Target, a DUF4864 domain-containing protein from Aeromonas: MQKLGLITSLLLMNVATAQAEAQVLFGRLASTPVQQFNQQIRQASTAQQSWVNDYREVALRFVGHSDIPSRIQAQQLDNDLVLSVALDGTKSDMIYILTLFRSNNLWQMRQAEMGWRCQGQSTFTPVPCP

Starting minibinder, 87 residues: NALIDDMEELIAESDAVLADPSASDEEILRYLRRIHRIRKRVAAERSSLSSSDAARVDELKSRLEGNFVKLPSLILDPRLITKEFHS

This is the structural model for those sequences.
Amino acid sequence: MQKLGLITSLLLMNVATAQAEAQVLFGRLASTPVQQFNQQIRQASTAQQSWVNDYREVALRFVGHSDIPSRIQAQQLDNDLVLSVALDGTKSDMIYILTLFRSNNLWQMRQAEMGWRCQGQSTFTPVPCP
Amino acid sequence: NALIDDMEELIAESDAVLADPSASDEEILRYLRRIHRIRKRVAAERSSLSSSDAARVDELKSRLEGNFVKLPSLILDPRLITKEFHS
Repeated sequence: MQKLGLITSLLLMNVATAQAEAQVLFGRLASTPVQQFNQQIRQASTAQQSWVNDYREVALRFVGHSDIPSRIQAQQLDNDLVLSVALDGTKSDMIYILTLFRSNNLWQMRQAEMGWRCQGQSTFTPVPCP
Repeated sequence: NALIDDMEELIAESDAVLADPSASDEEILRYLRRIHRIRKRVAAERSSLSSSDAARVDELKSRLEGNFVKLPSLILDPRLITKEFHS
């Protein structure tokens, strides 16, 4: 039985919030949007833009934000910084799980996942609430 | 049953889009919207279906949700998903 792919997904979800919640399910973004965003960070650093220095600003720029109330929690996991970015909504919260690492004095993103928590539910779903 | 027919058609179309890596971000978003709307129809209509139709709808819903989970991996700009589905 080859179980490495399944174990990796579930084990990475054992972040600091696990004590209070049931198992969390998230959908994953492919490497392409993550790699393109890392290119944007490198270009912005060359252009001396300050947002690349703050992981909270990096996270919000990735998820797209203008008027959405958000909460960001960070936890160090080995050499990675795992961010939980919750975008509060009226019927549901949308959440991104972003894994960042430091490379050449820049924040870079390793992976991104997304999900929703529906009103009255303690768990996340990888699809929007009905 | 019109709901079942619509669900089967959307599954076939989104399966085809998942097989075609050249789809634009806007095309992917249109399929995400359609899957979301049909999930709302299921939520509104399921309790009035016969037991056999309800079982079929549950199966098709699971397949559509699987395609929804996969489709965002084809989008180059994740901010489009945030804008579309936050609320």

The target site combined a proline-rich tail (Pro126 to Pro130), hydrophobic strand residues (Leu87, Met94, Tyr96, Met114 and Trp116), and the segments around Ala30 and Val63. Binder helices 2 and 3 met the tail, while helix 4 and the terminal loop lay against the strands. All structures and binding changes described here were computed, and none was measured.

## Design 1: p.Ser87Asp

At the binder's C-terminus, p.Ser87Asp was predicted to boost binding greatly. Serine had only grazed target Thr90, Lys91 and Ser92, whereas aspartate hydrogen-bonded to the backbone of all three and rested against Lys91. A carboxylate is a good acceptor for backbone amides, which probably helped anchor the terminus. Elsewhere, binder Arg79 gained a hydrogen bond to the backbone of target Arg61. This design became the parent.

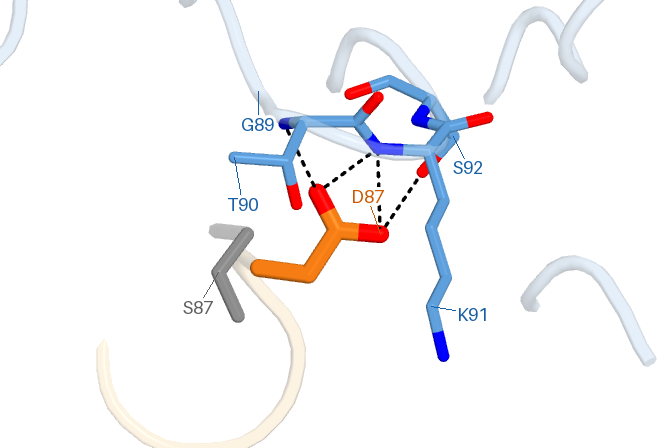
Substitution p.Ser87Asp beside target Thr90, Lys91 and Ser92, with the old side chain gray, the new one orange and target residues blue. Dashes in these pictures mark polar contacts in a single prediction; the description keeps to bonds found in a majority of the models.

## Design 2: p.Glu65Lys

Predicted affinity decreased sharply with p.Glu65Lys in helix 3, and the parent was kept. Lysine preserved glutamate's contact with target Val127 and added Pro126, so lost packing did not explain the result. The charge reversal may have been unfavorable.

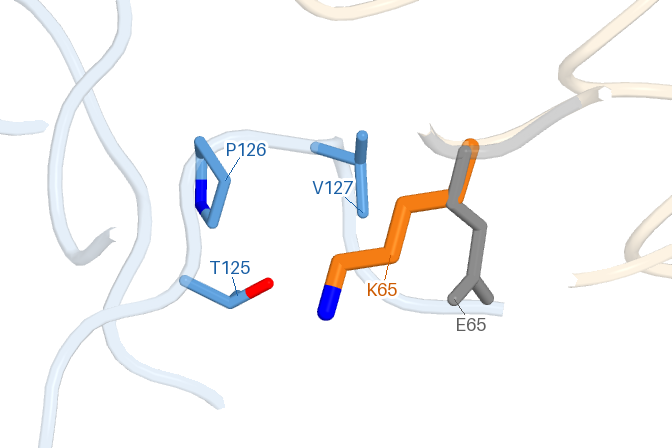
Substitution p.Glu65Lys near target Thr125, Pro126 and Val127.

## Design 3: p.His36Leu and p.Arg79Ala

Together, p.His36Leu in helix 2 and p.Arg79Ala in helix 4 were predicted to be strongly deleterious and were not retained. Leucine lost histidine's contact with target Pro128. Arginine had hydrogen-bonded to target Arg61, Phe62 and His65, but alanine merely brushed that segment. Either loss could have contributed.

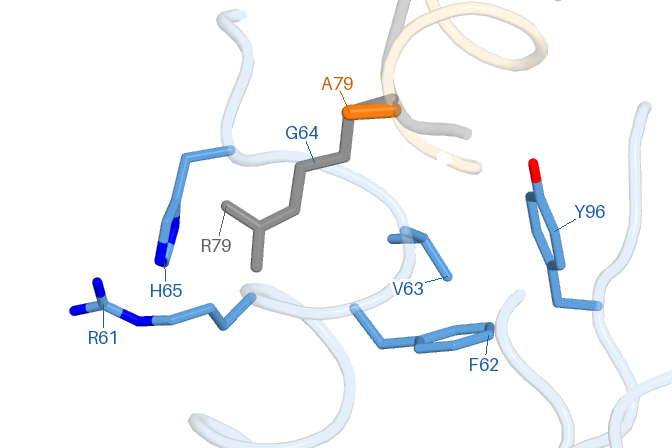
Substitution p.Arg79Ala with target Arg61 to His65 and Tyr96.

## Design 4: p.Arg79Gly

On its own, p.Arg79Gly was predicted to diminish binding greatly, leaving the parent unchanged. Glycine kept the main-chain hydrogen bond to target His65 but lost the bonds to the Arg61 and Phe62 backbone and the packing along Val63 to His65. In this parent, the arginine side chain appeared to help secure helix 4.

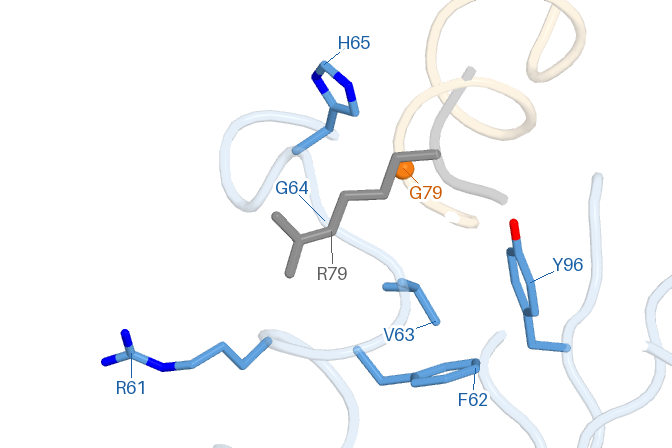
Substitution p.Arg79Gly with target Arg61 to His65 and Tyr96.

## Design 5: p.Glu9Gln and p.Pro72Ala

Predicted affinity increased with p.Glu9Gln in helix 1 and p.Pro72Ala in helix 3. Neither new residue made a persistent target contact, although proline had skimmed target Arg28 to Ala30. Neighboring binder Ser73 gained packing against target Leu29 and a main-chain hydrogen bond with Ala30, while binder Arg79 lost its bond to target Arg61. Removing a helical proline may have let the backbone settle, but the substitutions were not tested separately. Both joined Asp87 in the new parent.

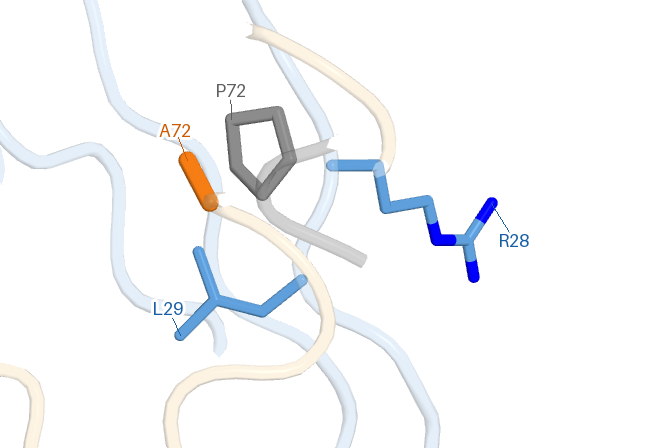
Substitution p.Pro72Ala near target Arg28 and Leu29.

## Design 6: p.Phe68Met and p.Pro78Trp

The pairing of p.Phe68Met in helix 3 with p.Pro78Trp in helix 4 was predicted to be deleterious and was dropped. Methionine maintained the contacts with target Val127 and Pro128. Tryptophan added target Pro33 and bonded to the Phe62 backbone, but proline's main-chain bond to target Tyr96 disappeared, as did the bond from binder Thr82 to target Val63. The bulky indole may have displaced its neighbors, though losing the ring at binder position 68 could also have mattered.

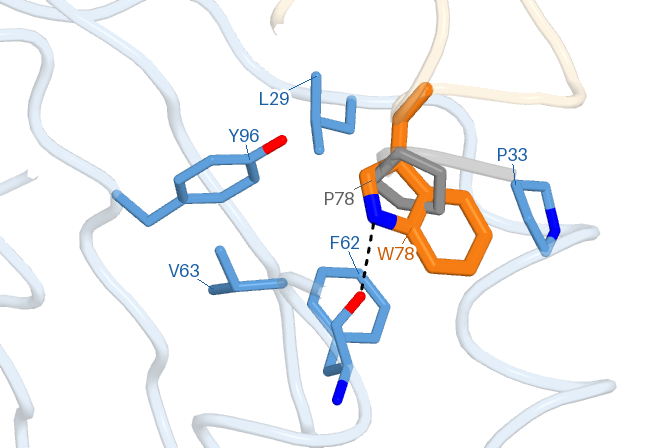
Substitution p.Pro78Trp among target Leu29, Pro33, Phe62 and Tyr96.

## Design 7: p.Arg39Val

In helix 2, p.Arg39Val was predicted to be neutral, so the parent stood. Arginine had lain against target Val127 and hydrogen-bonded to the Pro128 backbone, whereas valine scarcely reached Pro130. That bond apparently contributed little, perhaps because water could replace it.

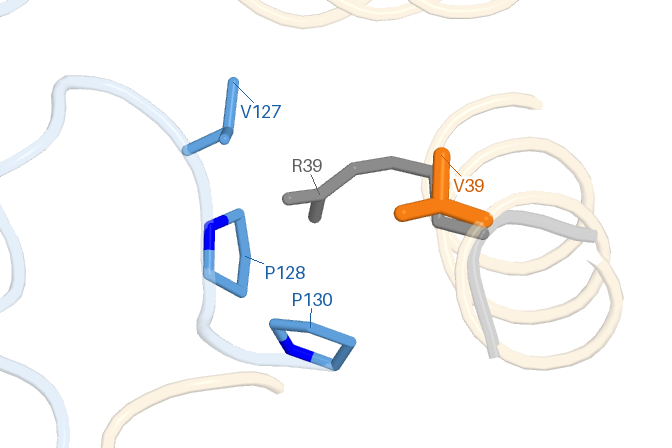
Substitution p.Arg39Val beside target Val127, Pro128 and Pro130.

## Design 8: p.Ala43Val

Predicted affinity was essentially unchanged by p.Ala43Val in helix 2, which was not adopted. The larger side chain turned a marginal contact with target Pro130 into steady packing, suggesting that a little more hydrophobic contact at the tail's tip offered little.

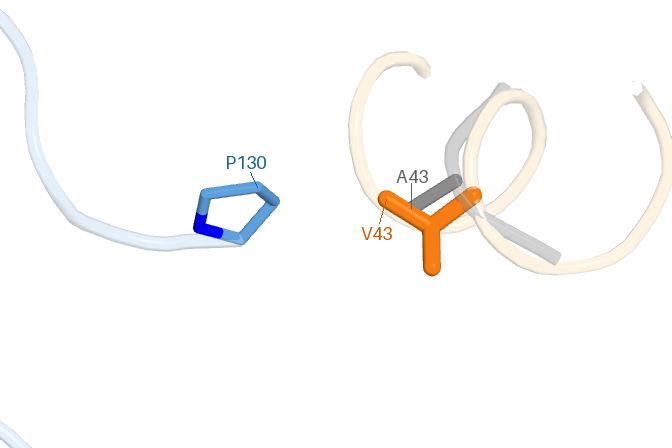
Substitution p.Ala43Val next to target Pro130.

## Design 9: p.Phe85Val

A large decrease in predicted affinity followed p.Phe85Val in helix 4, and the parent was kept. Phenylalanine had nestled against target Trp116 and Pro128, with its backbone hydrogen-bonded to Trp116. The variant could not be placed reliably, so its contacts were uncertain. A short, branched side chain probably could not span those two rings.

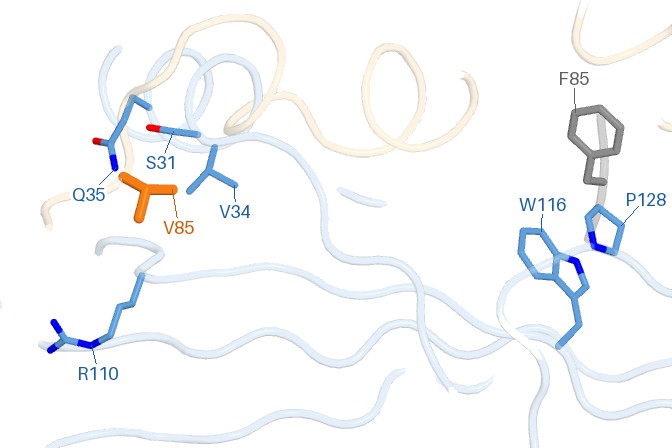
Substitution p.Phe85Val, overlaid on the parent's pose, with target residues including Trp116 and Pro128.

## Design 10: p.His86Ile and p.Asp87Thr

The terminal-loop substitutions p.His86Ile and p.Asp87Thr were predicted to diminish binding and were discarded. Isoleucine retained histidine's contacts with target Ile68 and Met94 and added Leu87 and Gly89. Threonine, however, lost aspartate's hydrogen bonds to target Thr90, Lys91 and Ser92. That loss was a plausible cause, although a cost from isoleucine could not be excluded.

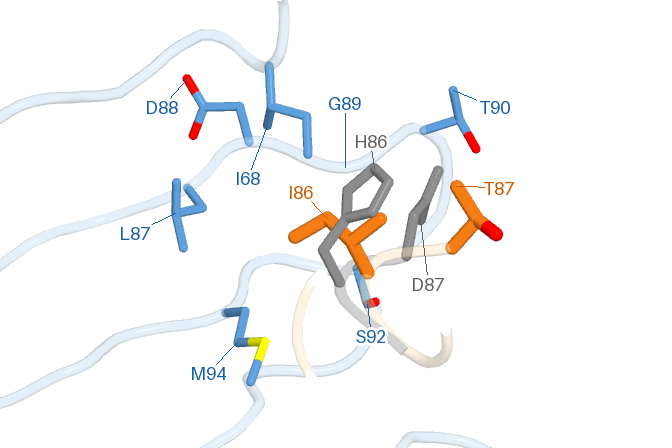
Substitutions p.His86Ile and p.Asp87Thr with target Ile68, Leu87 to Thr90, Ser92 and Met94.

## Design 11: p.Ile75Val and p.Arg79Gly

Combining p.Ile75Val, in the loop before helix 4, with p.Arg79Gly was predicted to be neutral, and neither was carried forward. Both residues at position 75 only grazed target Pro33. Glycine exchanged arginine's packing against target Val63 and Gly64 for a main-chain bond to His65. Arg79 in this parent already lacked the hydrogen bonds forfeited in design 4, which may explain the tolerance.

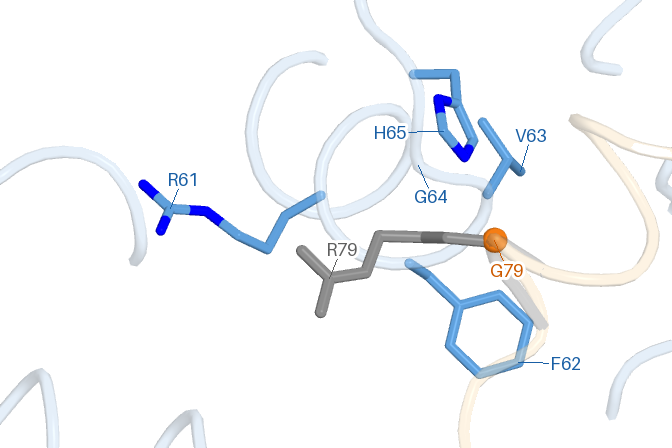
Substitution p.Arg79Gly alongside target Arg61 to His65.

## Design 12: p.Arg39Met and p.Phe85Tyr

With p.Arg39Met and p.Phe85Tyr, predicted affinity decreased steeply, and the parent remained. The binder shifted, and neither new residue held a steady contact, leaving behind target Val127, Pro128 and Trp116. Binder His86 and Asp87 also lost contacts. Since position 39 had tolerated valine, a poorly accommodated tyrosine hydroxyl was the likelier cause, but it was not isolated.

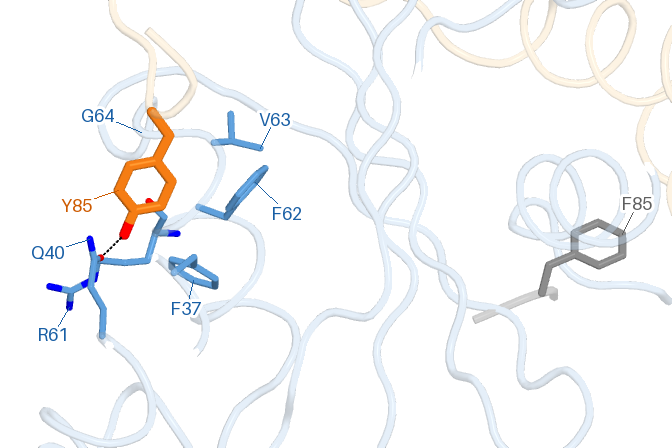
Substitution p.Phe85Tyr, with the parent overlaid on the new pose, near target Phe37, Gln40 and Arg61 to Gly64.

## Design 13: p.Gly66Glu and p.Thr82His

Introducing p.Gly66Glu in helix 3 and p.Thr82His in helix 4 was predicted to be deleterious, so both were set aside. Position 66 made no lasting target contact in either form. Histidine kept the hydrogen bond to target Tyr96 and reached Met94, but lost threonine's packing and hydrogen bond with target Val63. The smaller threonine may have fitted better, though an indirect effect of glutamate remained possible.

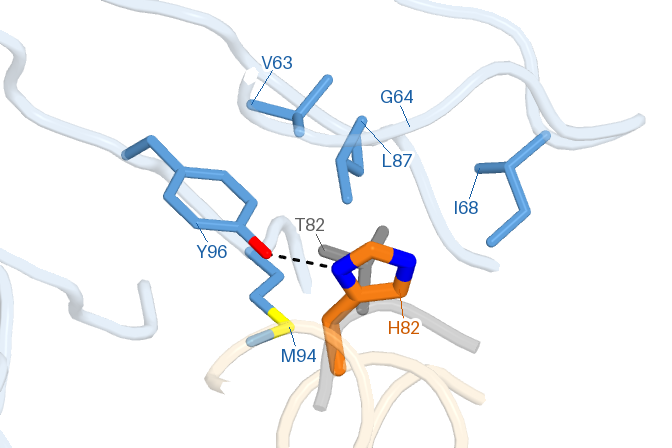
Substitution p.Thr82His among target Val63, Leu87, Met94 and Tyr96.

## Design 14: p.Arg79Thr

The substitution p.Arg79Thr left predicted affinity about the same and was not adopted. Threonine rested on target Val63 and Gly64 as arginine had, supporting the inference that this parent needed neither length nor charge there.

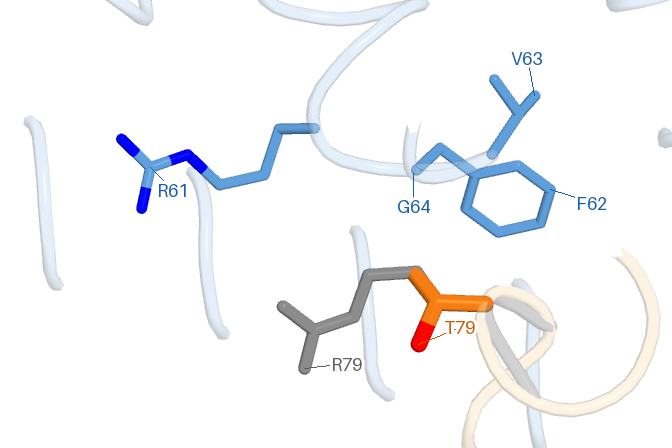
Substitution p.Arg79Thr beside target Arg61 to Gly64.

## Design 15: p.Phe85Leu

Binding was predicted to diminish greatly with p.Phe85Leu, and the parent was retained. No reliable placement emerged, leaving the fate of the contacts with target Trp116 and Pro128 unknown. As with valine, hydrophobicity alone seemed insufficient to replace the flat aromatic ring.

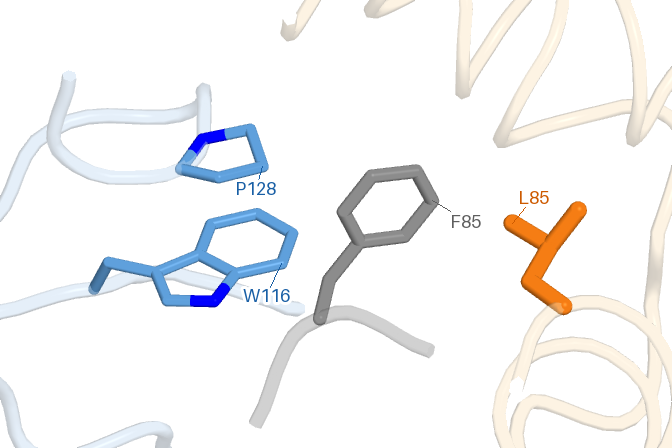
Substitution p.Phe85Leu, overlaid on the parent's pose, beside target Trp116 and Pro128.

## Design 16: p.Ile75Val and p.Leu76Arg

The loop substitutions p.Ile75Val and p.Leu76Arg were predicted to be neutral and were not kept. Position 75 still only skimmed target Pro33, while arginine traded leucine's contacts with target Thr32 and Pro33 for Gln36. Binder Lys40 also came near the like-charged target Lys91. These changes were apparently minor or offset one another.

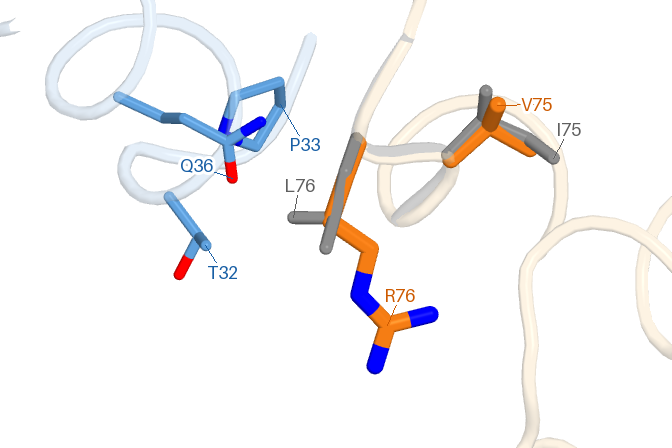
Substitutions p.Ile75Val and p.Leu76Arg near target Thr32, Pro33 and Gln36.

## Final design and target preferences

Design 5, carrying p.Glu9Gln, p.Pro72Ala and p.Ser87Asp, was the best overall, with a confidently modelled interface and far higher predicted affinity than the start.

Final sequence: NALIDDMEQLIAESDAVLADPSASDEEILRYLRRIHRIRKRVAAERSSLSSSDAARVDELKSRLEGNFVKLASLILDPRLITKEFHD

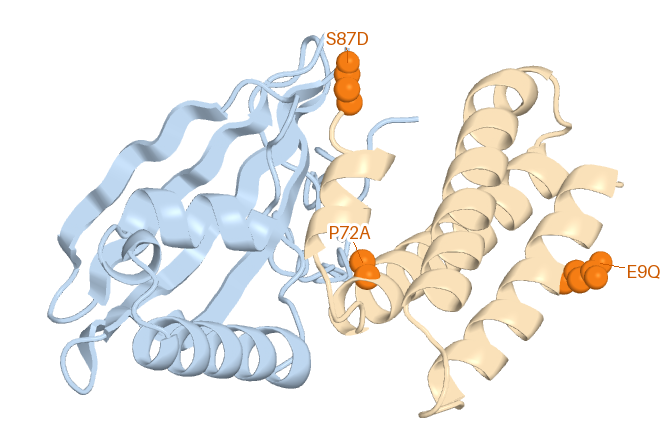
The final complex, with the target pale blue, the binder pale orange and the side chains changed by p.Glu9Gln, p.Pro72Ala and p.Ser87Asp as orange spheres.

The predictions favored a binder anchored through its C-terminal region, with phenylalanine at position 85 against target Trp116 and Pro128, and aspartate at 87 bonded to target Thr90 to Ser92. Less directly, paired substitutions supported alanine over proline at 72 and the compact Pro78 and Thr82 beside target Tyr96. Binder positions 39, 43, 75 and 76 accepted some change, and Arg79 appeared important only when it hydrogen-bonded to the target backbone.

The predictions most clearly disfavored aliphatic replacements for binder Phe85 and lysine in place of Glu65. Tyrosine at 85, threonine at 87, leucine at 36 and bulkier residues at 78 or 82 were also disfavored, although each was examined only alongside another substitution.